The target is an antitoxin from Rhizobium.

Target sequence (its residues carry no prefix): MLPKFVTAFLKSSGNQGVVVMEHDGTHRVIVVDQEALREMSNPPRADETRLQQSIGAICEIATTKILRGGRSPHSRIAVSASDVAAWKLDQSKLH

Starting antibody Fv (heavy chain H:, light chain L:, each numbered sequentially): VH: EVQLVQSGAEVKEPGSSVKVSCKASGGSFRKSAFSWVRQAPGQGLEWMGVIFPFFGTTNYAQKFQGRVTITADESTTTVYMELSSLRSDDTALYYCARISLVVDESDTLYSWLDPWGQGTLVTVSS VL: AIRMTQSPSSLSASVGDRVTITCRASQSIDIFLNWYQQKPGKAPKVLIYGASSLQSGVPSRFSGSGSGTDFTLTISRLQPEDFATYYCQQSYSSKWSFGGGTKVEIK

The two are predicted to dock like this:
Amino acid sequence: MLPKFVTAFLKSSGNQGVVVMEHDGTHRVIVVDQEALREMSNPPRADETRLQQSIGAICEIATTKILRGGRSPHSRIAVSASDVAAWKLDQSKLH
Amino acid sequence: EVQLVQSGAEVKEPGSSVKVSCKASGGSFRKSAFSWVRQAPGQGLEWMGVIFPFFGTTNYAQKFQGRVTITADESTTTVYMELSSLRSDDTALYYCARISLVVDESDTLYSWLDPWGQGTLVTVSS
Amino acid sequence: AIRMTQSPSSLSASVGDRVTITCRASQSIDIFLNWYQQKPGKAPKVLIYGASSLQSGVPSRFSGSGSGTDFTLTISRLQPEDFATYYCQQSYSSKWSFGGGTKVEIK
């Protein structure tokens, strides 16, 4: 199931990216730290371009976290560098 | 400044289809979201559905599921709504509107419709 | 779908009156409720988002309150330009819905 992307932007502080997606009948806020963005790119960068290029992966990681844990349709979802690293490992095992 | 300009009024026969266009200017079309809302004469507002142009994904009100198709063309920054199997009670003013979004310091998402197009009158003759 | 019930469906009031319009959701929608004003022949215009946040350019005589299932829109001193139809709309669900509207008429 593809995530329903709504919007994405960097916070004004530049410390975090925000992705908004629809999941299970509500819109969810995903917060992505700088280290996660760097982990998703080669060479490592944490800017607006990397955020935009990584929307699909970020939504996939966030969906996995929603399905495996927590709940509350209004709590934000954090995506960390370790989340990205785990996701990359899972992708490589599909060989 | 975002503006939404819709196609002109239409008169349709029962059983036919109508496709209304909504051209967006200003802002980032790909990163925006758009809804269609209709209003029958003397009646209230009725939400029909939404499109998120980035992936082209849609969500429709249950009442219109199976009859409505919302599409987007990024090259022309135009959103379309097509309603099929028209009946006389589909006579209405059809609005497109952009979804405005704010995420506050607590990461709470607020969303609403702003701006709205001028509306397109679709009349289904009996 | 989340049903939104507005009351009253219409009301008559005089300039200067305090007007209160209510909106009830069929399930909790937290604070994810918007209010719109619509004048004849015009597209709706957002007044309040997130139950209580006033949109830029909207006069401070408009205020909103509530959470969960029960919400109110208040106009503290009704002006001639406030005679219109008012709609609530929930944005809690990814499938939105409007209330039936409240027509505010001059007495």
């Amino acid at each position: 199931m593809l995530p329903k992307f709504v919007t994405a932007f960097l916070k004004s502080s530049g410390n975090q990216g925000v992705v908004v997606m629809e999941h299970d009948g509500t819109h969810r806020v995903i917060v992505v730290d700088q280290e996660a963005l760097r982990e998703m790119s080669n060479p490592p960068r944490a800017d607006e371009t990397r955020l935009q290029q990584s929307i699909g992966a970020i939504c996939e990681i966030a969906t996995t976290k929603i399905l495996r844990g927590g709940r509350s349709p209004h709590s934000r979802i954090a995506v960390s560098a370790s989340d990205v690293a785990a996701w990359k490992l899972d992708q490589s095992k599909l060989h | 400044e975002v503006q939404l300009v819709q196609s002109g009024a239409e008169v349709k026969e029962p059983g036919s289809s109508v496709k209304v266009s909504c051209k967006a200017s200003g802002g980032s079309f790909r990163k925006s979201a758009f809804s269609w809302v209709r209003q029958a004469p003397g009646q209230g507002l009725e939400w029909m559905g939404v499109i998120f142009p980035f992936f082209g994904t849609t969500n429709y009100a249950q009442k219109f599921q199976g009859r409505v198709t919302i599409t987007a063309d990024e090259s022309t920054t135009t959103v379309y709504m097509e309603l099929s199997s028209l009946r006389s009670d589909d006579t209405a003013l059809y609005y497109c509107a952009r979804i405005s979004l704010v995420v506050d310091e607590s990461d709470t998402l607020y969303s609403w419709l702003d701006p709205w197009g001028q509306g397109t009158l679709v009349t289904v003759s009996s | 779908a989340i049903r939104m019930t507005q009351s009253p469906s219409s009301l008559s009031a005089s300039v200067g009156d305090r007007v209160t319009i209510t909106c009830r959701a069929s399930q909790s929608i937290d604070i994810f409720l918007n209010w719109y004003q619509q004048k004849p022949g015009k597209a709706p215009k957002v007044l309040i988002y997130g139950a209580s946040s006033l949109q830029s350019g909207v006069p401070s005589r408009f205020s909103g309150s509530g959470s969960g299932t029960d919400f109110t829109l208040t106009i503290s001193r009704l002006q001639p330009e406030d005679f219109a139809t008012y709609y609530c709309q929930q944005s809690y669900s990814s499938k939105w819905s409007f209330g039936g509207g409240t027509k505010v008429e001059i007495k």

All structures here are computed, and the effect of each mutation is inferred from those models rather than measured.

## Variant 1

Swapping in H:F52V + H:D107L + L:F32I is predicted to leave the antibody a much weaker binder. In the starting design, H:Phe52 rests against Phe5 and Val6, H:Asp107 forms salt bridges with Lys11 and Arg76, and L:Phe32 lies against His74. The variant gives up both rings and the charge, and cannot be placed reliably on the target.

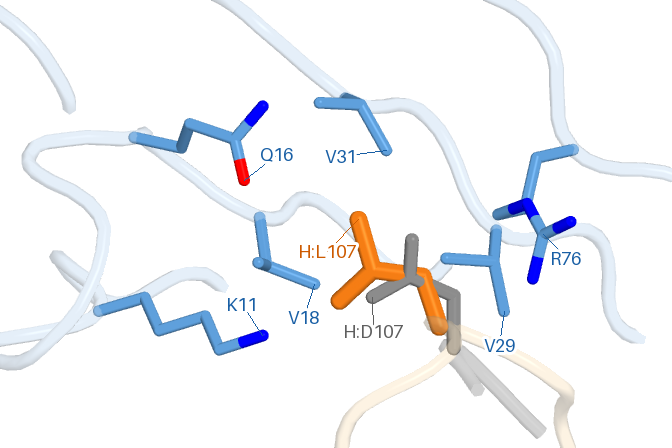
H:D107L near Lys11 and Arg76, with the old side chain gray, the new one orange and target residues blue. In every panel, a dashed line is a polar contact in that particular model; the description keeps to bonds found in a majority of the models.

## Variant 2

The sequence containing H:D107W + L:F32Q is expected to bind about as tightly as the starting design, which remains the running best. H:Trp107 replaces the salt bridges with broad packing across Lys11, Gln16, Val18, Val31 and Arg76, while L:Gln32 lets go of His74. The large indole may make up for what is lost.

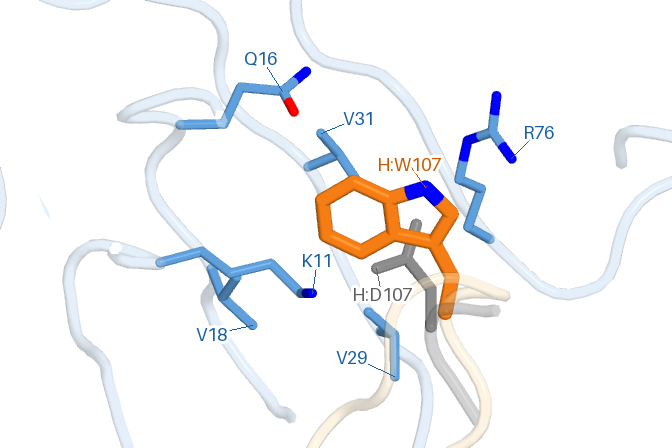
H:D107W among Lys11, Gln16, Val18, Val31 and Arg76.

## Variant 3

With H:F52H + H:T57L, predicted binding is greatly diminished. The original residues, both in CDR-H2, cover the target strand from Lys4 to Val6. A polar imidazole may suit Phe5 and Val6 poorly, but no dependable pose emerges to show which mutation does the harm.

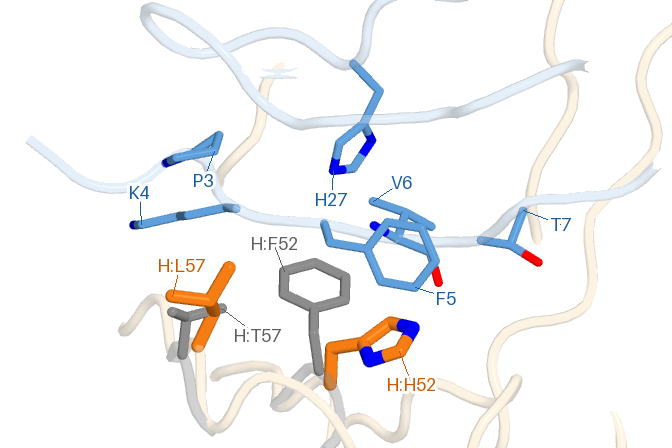
H:F52H + H:T57L laid onto the earlier pose, beside Lys4, Phe5 and Val6.

## Variant 4

When it comes to H:F54M + H:V103L, modelled binding gets better. H:Phe54 touched Phe5 and Ile55; the flexible methionine keeps Phe5 and reaches Ala8 and Gln52. In CDR-H3, position 103 trades Phe9 for Lys11 and Val29. Nearby, H:Phe52 gains His27 and H:Leu109 gains Val29. A closer hydrophobic fit is plausible, and the pair is carried forward as the running best.

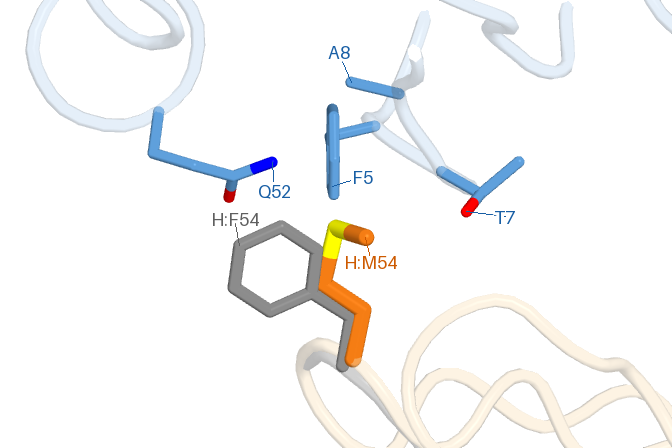
H:F54M near Phe5, Ala8 and Gln52, with the old binder laid onto the new pose.

## Variant 5

With L:D30N + L:F32Y + L:Y92D in place, the target is predicted to be engaged far less well than by the running best. L:Asp30 had no lasting contact, but L:Phe32 and L:Tyr92 both met His74, the tyrosine also touching Thr26. Exchanging that tyrosine for a small charged residue may be costly, though the pose is too uncertain to tell.

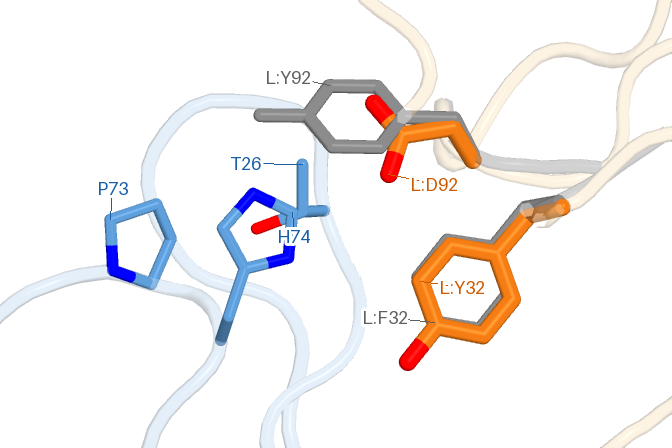
L:Y92D + L:F32Y laid onto the earlier pose, near Thr26, Pro73 and His74.

## Variant 6

Introducing H:R30T + L:D30L + L:S94Y is expected to give a much weaker binder, with no reliable pose. H:Arg30 only grazed Gln52, and L:Asp30 was essentially free. L:Ser94, however, sat against His27 and hydrogen-bonded to Glu22 and the Gly25 backbone. So close an approach to the main chain probably leaves little room for tyrosine.

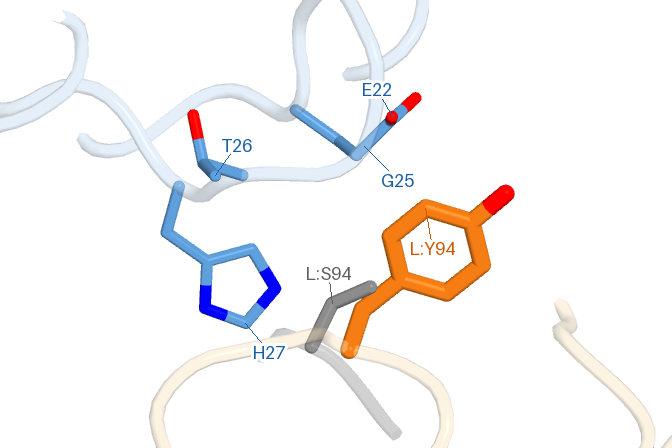
L:S94Y beside Glu22, Gly25, Thr26 and His27.

## Variant 7

The sequence containing H:F52Y + H:S111M + L:S94T binds more tightly in the prediction. H:Tyr52 keeps the old ring's contact with Val6 and adds hydrogen bonds to Glu22 and His27. H:Met111 reaches His27, where serine made no steady contact. L:Thr94 gives up serine's side-chain hydrogen bonds but keeps the backbone bond to Gly25, fitting against Glu22, Gly25, Thr26 and His27. H:Lys31 also gains a backbone hydrogen bond to Thr7.

Fuller coverage around His27 may explain the gain, and all three mutations enter the running best.

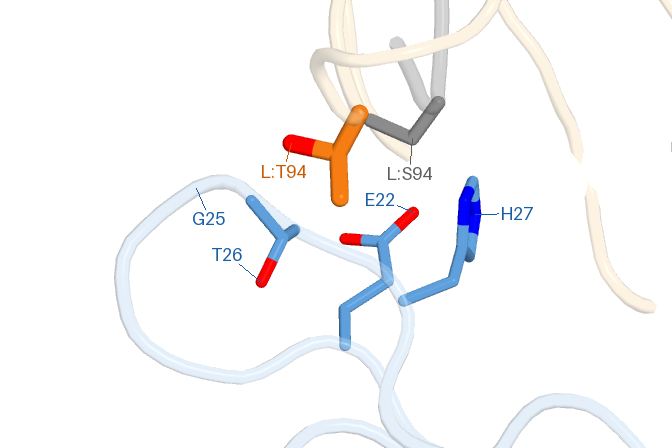
L:S94T against Glu22, Gly25, Thr26 and His27.

## Variant 8

H:Y52R + H:L103M sharply diminishes computed binding. Arginine might seem a natural partner for Glu22, yet it touches only Val6, and the tyrosine's bonds to Glu22 and His27 disappear. H:Met103 keeps Val18 but exchanges Val29 for Lys11, and H:Lys31 loses its bond to Thr7. A flexible cation seems a poor substitute for the ring, although methionine may share the blame.

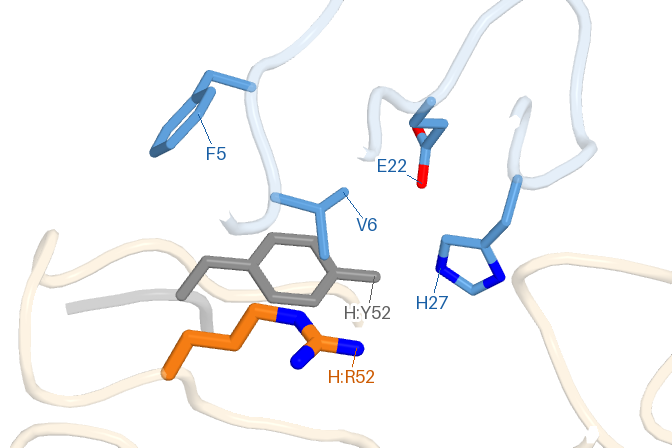
H:Y52R near Phe5, Val6, Glu22 and His27.

## Variant 9

For H:L109T + L:F32L, predicted binding gets much worse. H:Leu109 covered Val20 and Val29, whereas the shorter, more polar threonine only brushes Val29. L:Leu32 no longer holds His74. The pose shifts, separating H:Leu103 from Val29 and breaking the bonds from H:Tyr52 to His27 and L:Tyr92 to His74. Since variant 2 tolerated losing L:Phe32, the loss of H:Leu109 is the likelier cause.

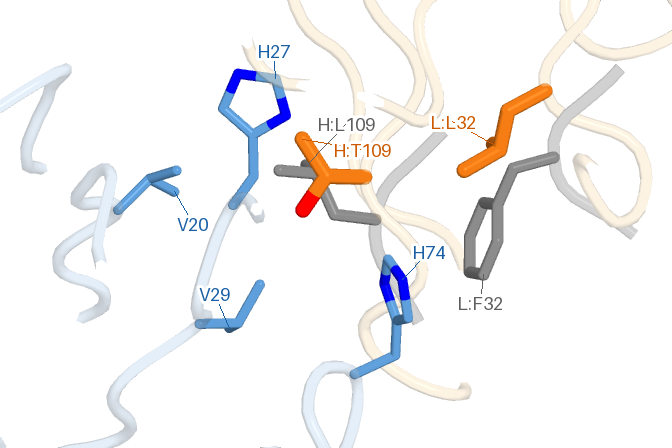
H:L109T + L:F32L with Val20, His27, Val29 and His74.

## Variant 10

With H:L103Q + L:T94V in place, modelled engagement falls far below that of the running best. L:Val94 reproduces the contacts of the similarly shaped threonine. H:Gln103 merely skims Lys11, Val18 and Val29, where leucine sat firmly on both valines. This points to a polar amide being unsuited to the greasy patch, though the missing threonine hydroxyl could also matter.

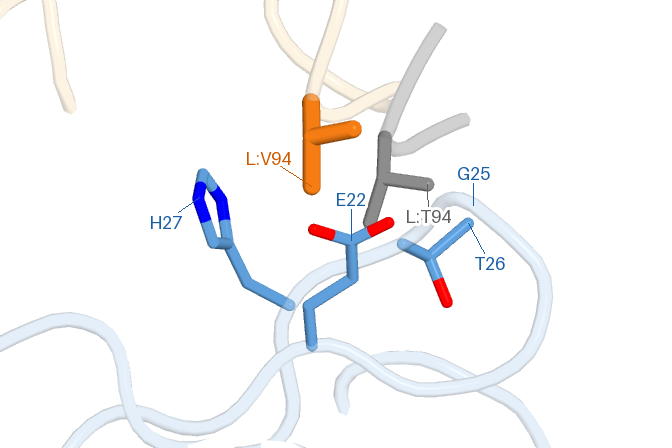
L:T94V beside Glu22, Gly25, Thr26 and His27.

## Variant 11

Swapping in H:Y52F + H:D107L is predicted to weaken the binder greatly. Phenylalanine retains Val6 but has no hydroxyl to offer Glu22 and His27. H:Leu107 still touches Val31 and Arg76 but forfeits the salt bridges to Lys11 and Arg76. Leucine may lack both aspartate's charge and tryptophan's breadth, but the two mutations cannot be weighed separately.

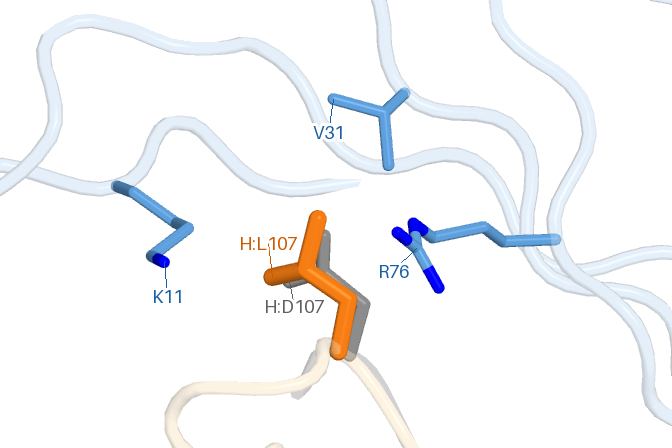
H:D107L near Lys11, Val31 and Arg76.

## Variant 12

The sequence containing H:T57W + H:N59Y + H:M111Y is expected to bind far more loosely. The new rings touch the same partners as their predecessors: Lys4, Glu22 and His27, respectively. However, positions 52 and 59 lose their hydrogen bonds to Glu22, and H:Thr58 loses its backbone bond to Lys4. The added bulk probably props CDR-H2 away from the target.

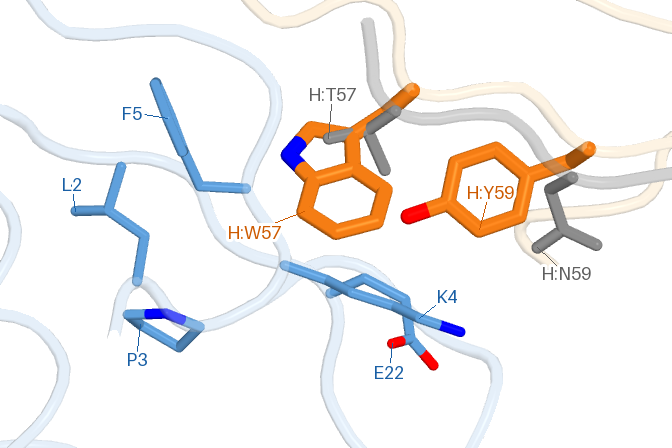
H:T57W + H:N59Y near Lys4, Phe5 and Glu22.

## Variant 13

H:L103V + L:S91T enhances predicted binding. The restored H:Val103 leaves Val18 and Val29 and returns to Phe9. L:Thr91 lightly touches His74 as well as His27, which serine already grazed. The rest of the gain may be indirect: H:Leu101 now meets Thr7, and H:Leu109 and L:Trp96 close on His27. Both mutations join the running best. The return to valine suggests that methionine, more than leucine, helped variant 4, though the background differs.

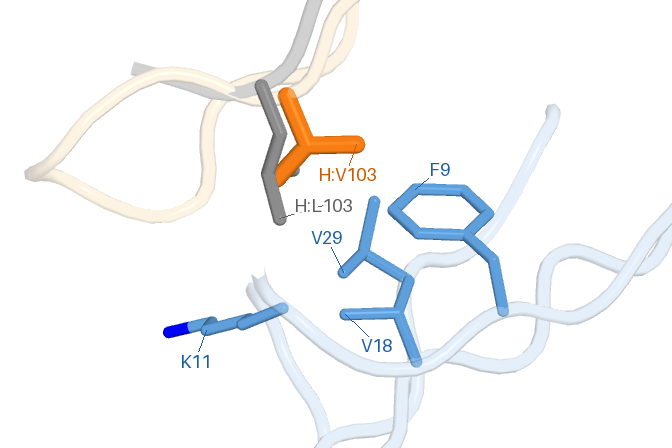
H:L103V among Phe9, Lys11, Val18 and Val29.

## Variant 14

As for H:F55G + L:S53T, computed binding stays about where it was. H:Phe55 lay against Phe5, and glycine only skims Phe5 and Val6. Position 53 of the light chain has no steady contact either way. H:Met54 gains Thr7 and Ala8, and H:Arg30 bonds to Gln52, perhaps offsetting the lost ring and the broken bonds from H:Tyr52 to Glu22 and H:Lys31 to Thr7. The running best is unchanged.

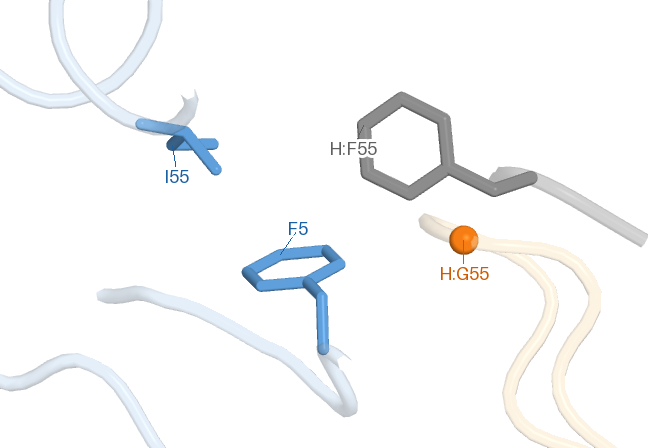
H:F55G near Phe5 and Ile55.

## Variant 15

With H:A33G + L:W96F in place, the target is predicted to be engaged about as well as by the running best, which is kept. Neither residue at heavy-chain position 33 holds the target, and L:Phe96 meets His27 as tryptophan did. H:Phe55 gains Ile55 and H:Thr57 bonds to the Phe5 backbone, while H:Tyr52 leaves Glu22 and H:Leu101 leaves Thr7. These exchanges appear to balance.

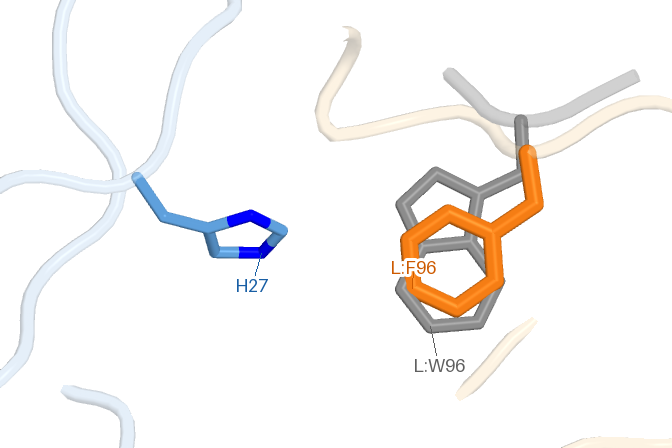
L:W96F beside His27.

## Variant 16

Swapping in H:F55G + L:W96F is expected to leave an about equally good binder, so neither is retained. H:Gly55 again only brushes Phe5 and Val6, with the same compensating contacts as in variant 14, and this time L:Phe96 loses His27. H:Tyr52 once more parts from Glu22 at no evident cost, so that bond alone seems dispensable.

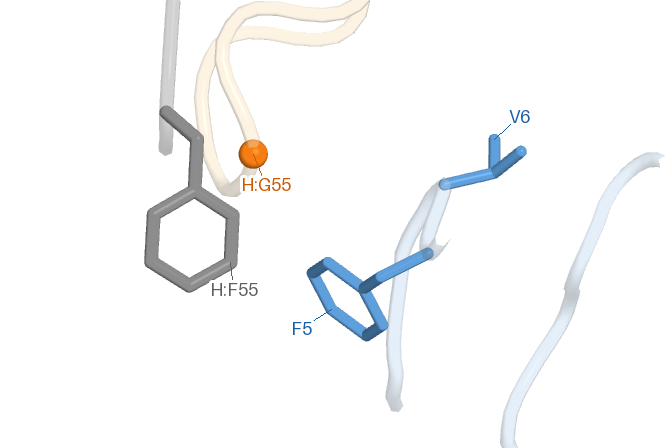
H:F55G near Phe5 and Val6, with the old binder laid onto the new pose.

## What the target wants

The best design is variant 13, which carries H:F52Y + H:F54M + H:S111M + L:S91T + L:S94T. Its interface is modelled with confidence, and it is predicted to bind far better than the start.

Final sequence: VH: EVQLVQSGAEVKEPGSSVKVSCKASGGSFRKSAFSWVRQAPGQGLEWMGVIYPMFGTTNYAQKFQGRVTITADESTTTVYMELSSLRSDDTALYYCARISLVVDESDTLYMWLDPWGQGTLVTVSS VL: AIRMTQSPSSLSASVGDRVTITCRASQSIDIFLNWYQQKPGKAPKVLIYGASSLQSGVPSRFSGSGSGTDFTLTISRLQPEDFATYYCQQTYSTKWSFGGGTKVEIK

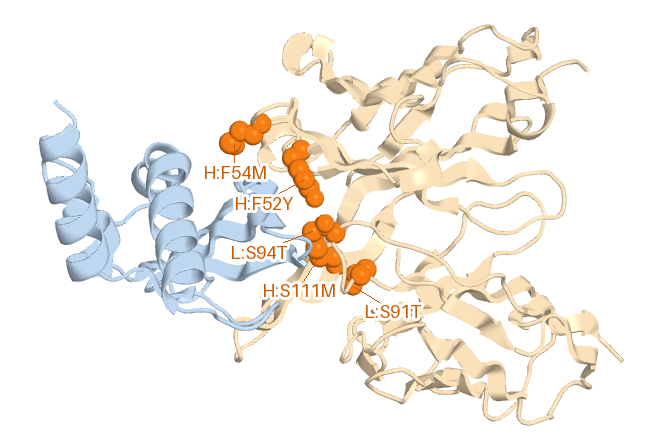
The final complex, with the target pale blue, the binder pale orange and side chains that differ from the start as orange spheres.

Because mutations always came in groups, each position's preference is an inference. The predictions favor hydrophobic cover for the target's strands: H:Met54 on Phe5, H:Leu101 and a branched aliphatic residue such as H:Val103 near Phe9, and H:Leu109 across Val20, His27 and Val29. Around Glu22 and His27, they favor H:Tyr52 with its ring and hydroxyl, a compact H:Asn59, H:Met111, and a small L:Thr94 that keeps the backbone bond to Gly25, with threonine at light-chain position 91 nearby.

Toward the edges, H:Lys31 pairs with Glu48, H:Thr58 bonds to Lys4, and L:Tyr92 holds His74. Lys11 and Arg76 suit H:Asp107, with tryptophan a possible alternative. H:Phe55 and L:Trp96 appear replaceable.

The predictions disfavor combinations that displace tyrosine or phenylalanine from heavy-chain position 52, put polar residues at 103 or 109, place leucine at 107, or crowd 57, 59 and 111 with aromatic rings. In the light chain, they argue against aspartate at 92 and a bulky side chain at 94.